A glycine lies in one strand of the target, a transposase family protein from Rickettsieae. Having no side chain, it leaves room beside a nearby alanine and leucine for a binder to approach the backbone.

Target sequence: MNSIIVGIDVSKETFDAAVLINNKVQTRKFNNNSEGFNKLVTWLKSRGTGHVCMEATGIYWKNLAKYLYDYGYKVSVVNPARIKGLQ

The starting binder, a nanobody (VHH): EVQLVESGGGLVQPGGSLRLSCAASGRLFSTFFSGWYRQAPGKGRELVAGIIGSGSITGYADSVKGRFTISRDNAKNTLYLQMNSLRPEDTAVYYCAFHDRRSDDPDDPYEEYWGQGTLVTVSS

Every structure and binding effect here is predicted by computer, and none is measured. Residues are numbered sequentially along each chain, not by an antibody scheme.

At the start, binder Ile52 and Ile57 in CDR2 cover that glycine, target Gly7. CDR1 rests on neighbouring strands, CDR3 meets target Asp9, Asp16 and Thr27, and the framework reaches target Asn23. Each mutant is built on the running best and compared with it, and only improvements are kept.

The first substitution is T58R, at a CDR2 threonine that grazes target Ile5. The predicted outcome for binding is a decline. The mutant cannot be placed reliably on the target, so no contacts explain the result.

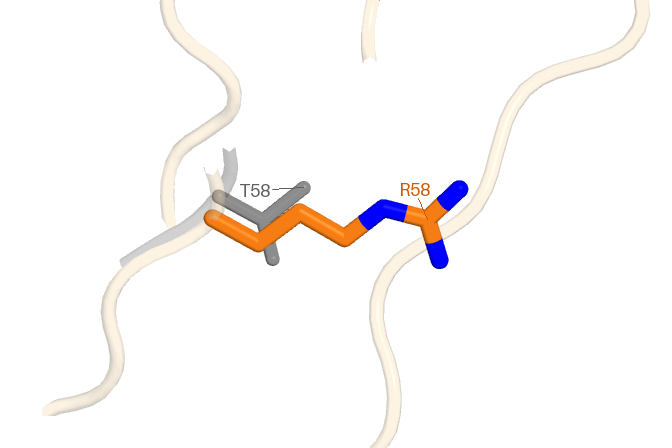
Close-up of T58R, with the old side chain gray and the new one orange; target residues, blue elsewhere, are too distant to be drawn. In every panel, a dashed line is a polar contact in that particular model; some don't hold up in repeat predictions, and the text doesn't count them.

P106V replaces a CDR3 proline that rests on target Thr14. The computed verdict is favorable. Valine lies against target Lys29, Phe30 and Asn31 instead, perhaps because removing the proline ring lets the loop settle along that strand. Although the framework loses hydrogen bonds to target Asn23, P106V joins the running best.

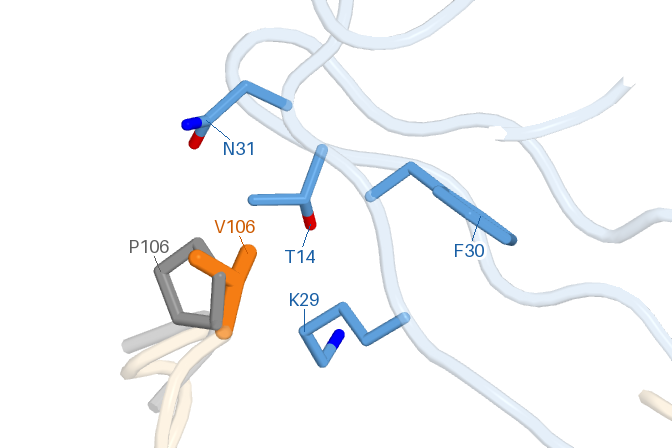
P106V with target Thr14, Lys29, Phe30 and Asn31.

Next door in CDR3, D107P replaces an aspartate with no lasting target contact. This mutant loses a great deal of predicted affinity. The proline only brushes target Lys29, the binder shifts, and its Val106 leaves target Phe30 and Asn31. In this setting, a stiffer backbone may pull the loop out of position.

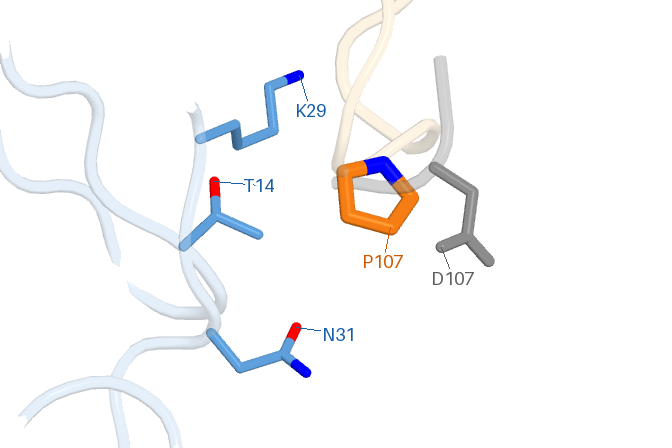
D107P with target Thr14, Lys29 and Asn31, the old binder laid onto the new pose.

H99K changes a CDR3 histidine that touches and hydrogen-bonds to target Thr27. The substitution strengthens the modelled interaction. Lysine keeps both contacts, so they alone do not explain the gain. Its flexibility may permit the accompanying shift in pose, which brings binder Phe33 onto target Leu20 and binder Glu46 back to target Asn23. The running best now carries P106V and H99K.

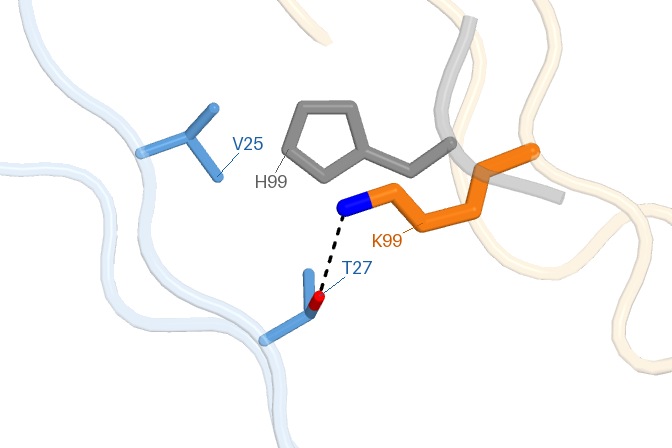
H99K with target Val25 and Thr27.

In CDR1, F33D replaces the phenylalanine lying on target Leu20 and Val25. Predicted affinity is severely compromised. No dependable pose emerges, but a carboxylate would plausibly be costly to bury against these hydrocarbon side chains.

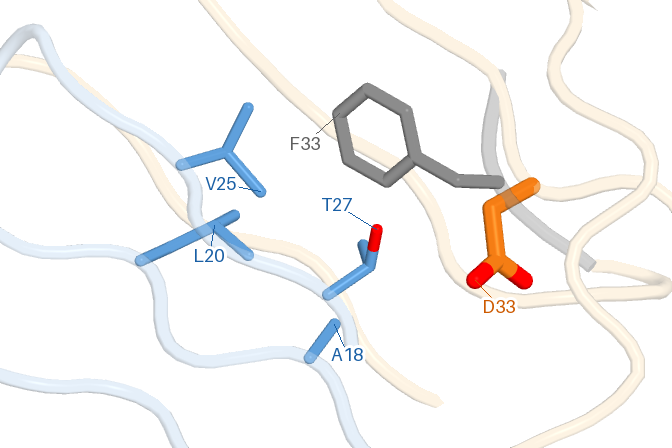
F33D laid onto the earlier pose, with target Ala18, Leu20, Val25 and Thr27.

Were the binder to take on F33M, exchanging that ring over target Leu20 and Val25 for a flexible chain, the expected result would be a loss of binding. Methionine still reaches both residues, which suggests that hydrophobicity is not enough and that the ring's shape matters.

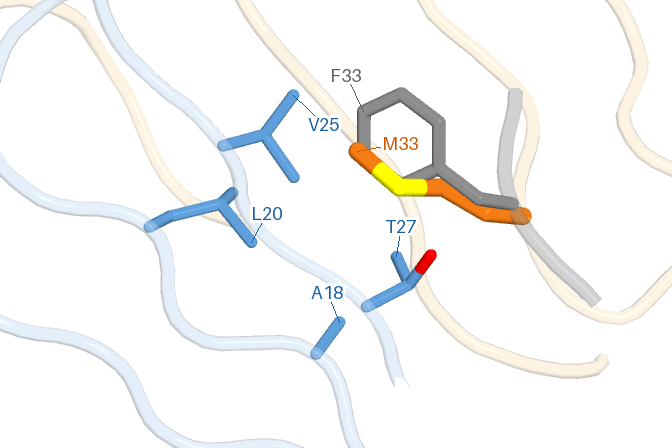
F33M with target Ala18, Leu20, Val25 and Thr27.

V106P restores the original CDR3 proline where valine meets target Lys29, Phe30 and Asn31. Predicted binding declines. Proline only skims target Ser11, Thr14 and Lys29, supporting the idea that valine's packing remains useful with binder Lys99 present.

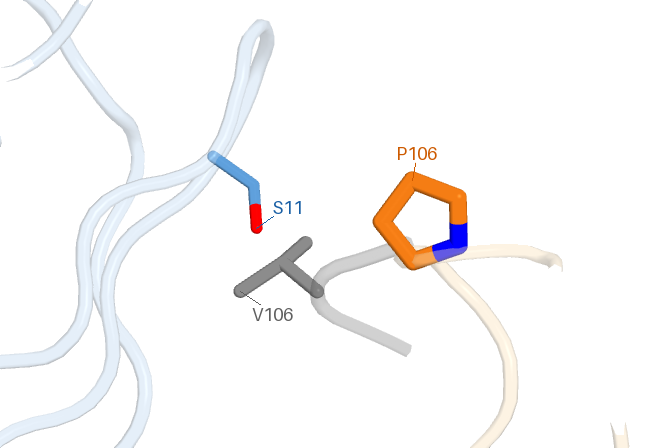
V106P with target Ser11, the old binder laid onto the new pose.

G55H adds a side chain to a CDR2 glycine in faint contact with target Glu55 and Ala81. The modelled verdict is unfavorable. Histidine reaches target Ile83, but binder Ser54 and Ser56 lose hydrogen bonds to the target backbone at Ala81 and Asn79. Glycine may allow a turn that positions both serines.

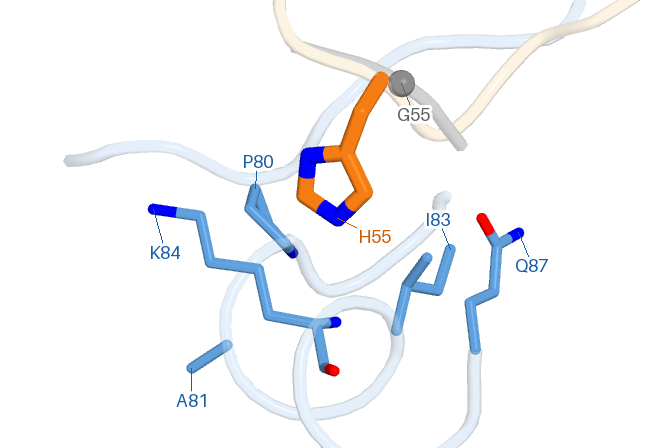
G55H with target Pro80, Ala81, Ile83, Lys84 and Gln87.

I52L moves the branch point of the CDR2 side chain covering target Gly7, Ala18 and Leu20. The mutant is predicted to lose affinity. Of those partners, leucine retains only Ala18. Since the two isomers are the same size, shape is the likely cause.

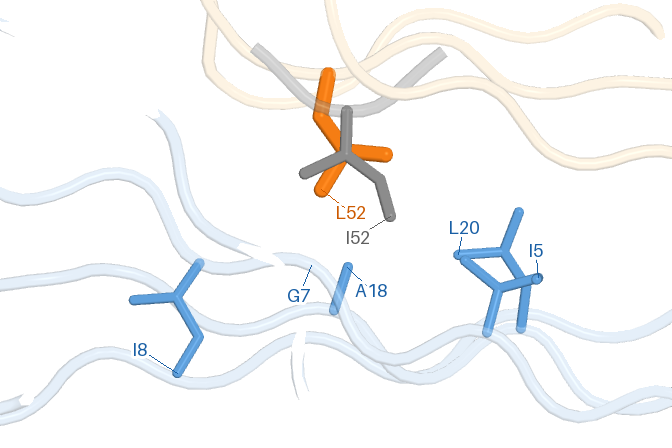
I52L with target Gly7, Ala18 and Leu20.

I52F puts an aromatic ring in place of the same isoleucine over target Gly7, Ala18 and Leu20. It greatly weakens the computed interaction. The ring touches all of them, yet binder Ser54 and Ser56 lose their bonds to the target backbone. Extra bulk may push CDR2 out of place.

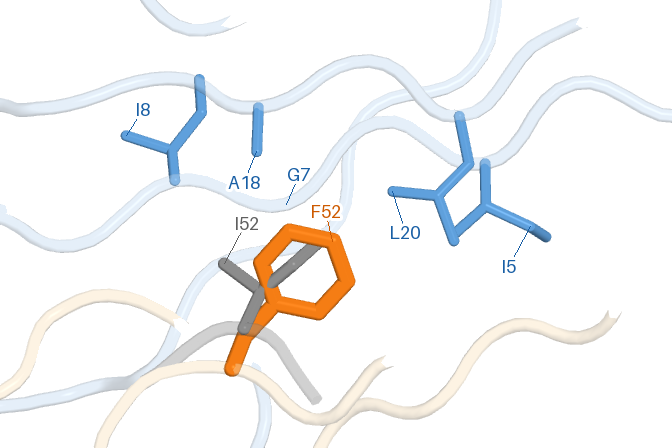
I52F with target Gly7, Ala18 and Leu20.

I52V instead trims one carbon from the isoleucine spanning that patch. Modelled affinity is compromised. Valine contacts target Gly7 but seems too short for Ala18 and Leu20. Together, these mutants suggest that the site needs both the length and the branching of isoleucine.

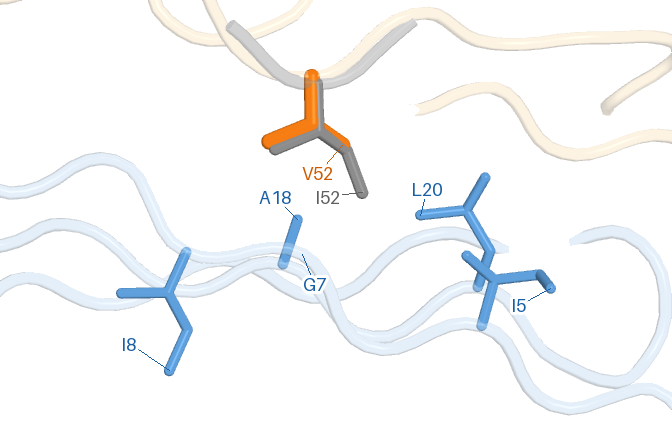
I52V with target Gly7, Ala18 and Leu20.

With S103D, at a CDR3 serine that lightly touches target Lys29, the binder would be expected to bind about as well as before. Aspartate stays just as peripheral and forms no salt bridge with that lysine, so a nearby opposite charge is apparently not enough. The serine stays.

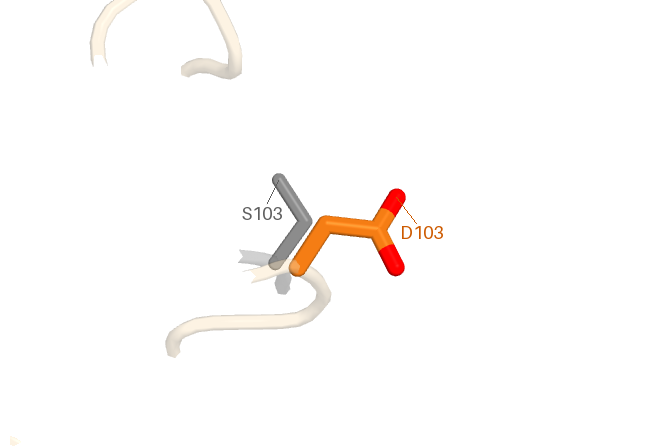
S103D, with no target residue near enough to be drawn.

V106I lengthens the CDR3 valine lying along target Lys29, Phe30 and Asn31. The predicted outcome is essentially no change. Isoleucine keeps those partners and adds target Thr14, while binder Arg101 and Asp108 lose backbone hydrogen bonds to target Lys29. Gains and losses may cancel, and valine is retained.

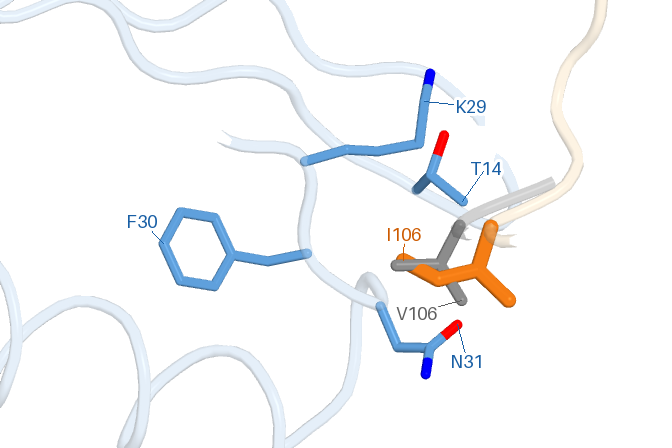
V106I with target Thr14, Lys29, Phe30 and Asn31.

Y110I removes a CDR3 tyrosine that hydrogen-bonds to target Asp16 and leans on it, Thr27 and Lys29. The computed verdict on binding is unfavorable. Isoleucine touches only target Asp16 and has no hydroxyl to offer it. This polar surface probably suits both the reach and the polar tip of tyrosine.

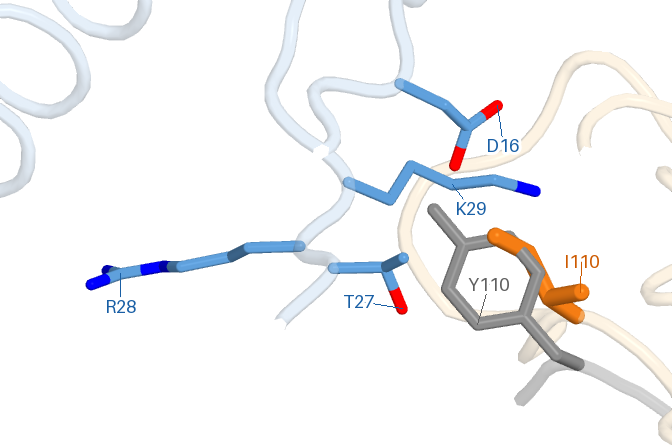
Y110I with target Asp16, Thr27, Arg28 and Lys29.

F32Y adds a hydroxyl to the CDR1 ring seated among target Asp9, Asp16, Ala17, Ala18 and Thr27. The mutant suffers a large loss of predicted affinity. Tyrosine gains a hydrogen bond to the backbone of target Ala18 but loses contact with Asp9, and binder Phe33 leaves target Leu20. Making room for the hydroxyl may cost more than the new bond repays.

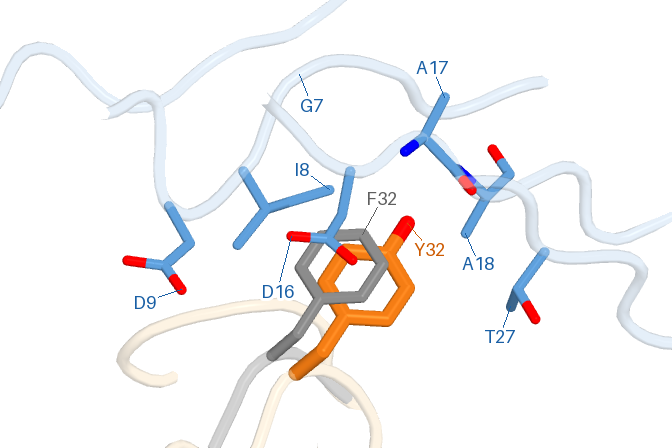
F32Y with target Asp9, Asp16, Ala17, Ala18 and Thr27.

F33R brings a positive charge to the CDR1 position covering target Leu20 and Val25. It sharply weakens the predicted interaction. As with aspartate, the pose is too uncertain to interpret, but the patch appears to disfavor charge of either sign.

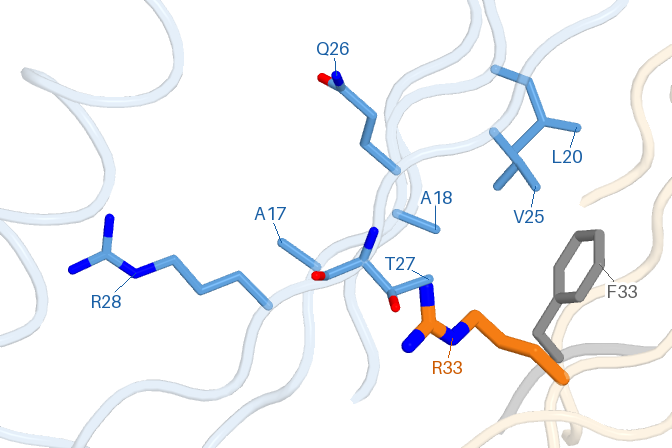
F33R laid onto the earlier pose, with target Ala18, Leu20, Val25 and Thr27.

F33W enlarges the ring that sits on target Leu20 and Val25. Computed affinity is heavily compromised. Tryptophan keeps both contacts, but binder Ile52 loses target Leu20, and the CDR2 serines lose bonds to the target backbone. The larger ring probably crowds the neighbouring loop.

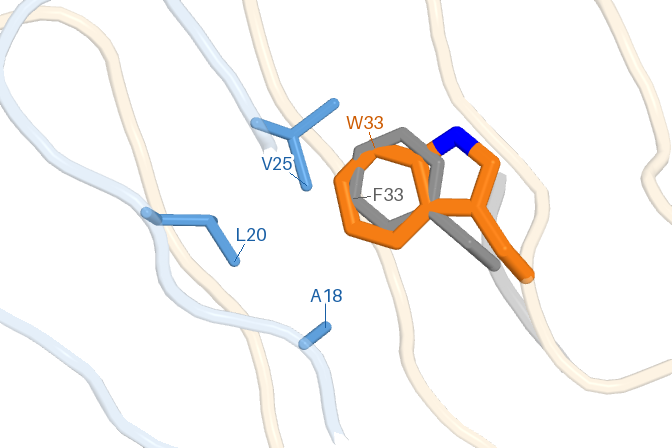
F33W with target Ala18, Leu20 and Val25.

Binder Asp107 still has no stable partner on the target. Were the running best to take on D107P, now alongside H99K, the predicted result would be an improvement in binding. Proline rests against target Arg28, and its backbone hydrogen-bonds to that of target Lys29. Only H99K separates this mutant from the earlier D107P mutant, so the lysine may position CDR3 where rigidity helps. D107P is kept.

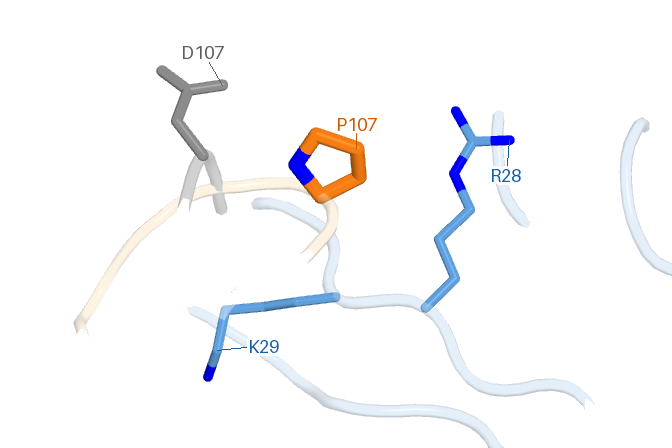
D107P with target Arg28 and Lys29, the old binder laid onto the new pose.

The best design overall combines H99K, P106V and D107P. It is predicted to bind far better than the starting nanobody, and its interface is modelled with confidence.

Final sequence: EVQLVESGGGLVQPGGSLRLSCAASGRLFSTFFSGWYRQAPGKGRELVAGIIGSGSITGYADSVKGRFTISRDNAKNTLYLQMNSLRPEDTAVYYCAFKDRRSDDVPDPYEEYWGQGTLVTVSS

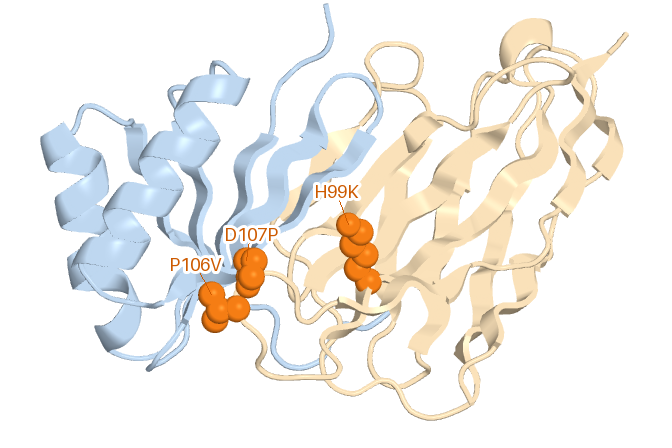
The final complex, with the target pale blue, the binder pale orange and side chains that differ from the start as orange spheres.

Against this target, the predictions favor a closely fitted hydrophobic center: binder Phe32 over target Asp16 to Ala18, Phe33 on target Leu20 and Val25, and Ile52 across target Gly7, Ala18 and Leu20. Beside it, they favor glycine at binder position 55, between serines that hydrogen-bond to the target backbone.

In CDR3, they favor Lys99 at target Thr27, Tyr110 bonded to target Asp16, and valine or isoleucine at position 106 against target Lys29 and Phe30. Proline at binder position 107 helps only with Lys99 present, so a rejected substitution can deserve another try once the pose has moved.

The predictions argue against charge at binder position 33, a hydroxyl on the ring at 32, proline at 106, and resizing or reshaping the side chains at 33 and 52, even when the replacement touches the same target residues.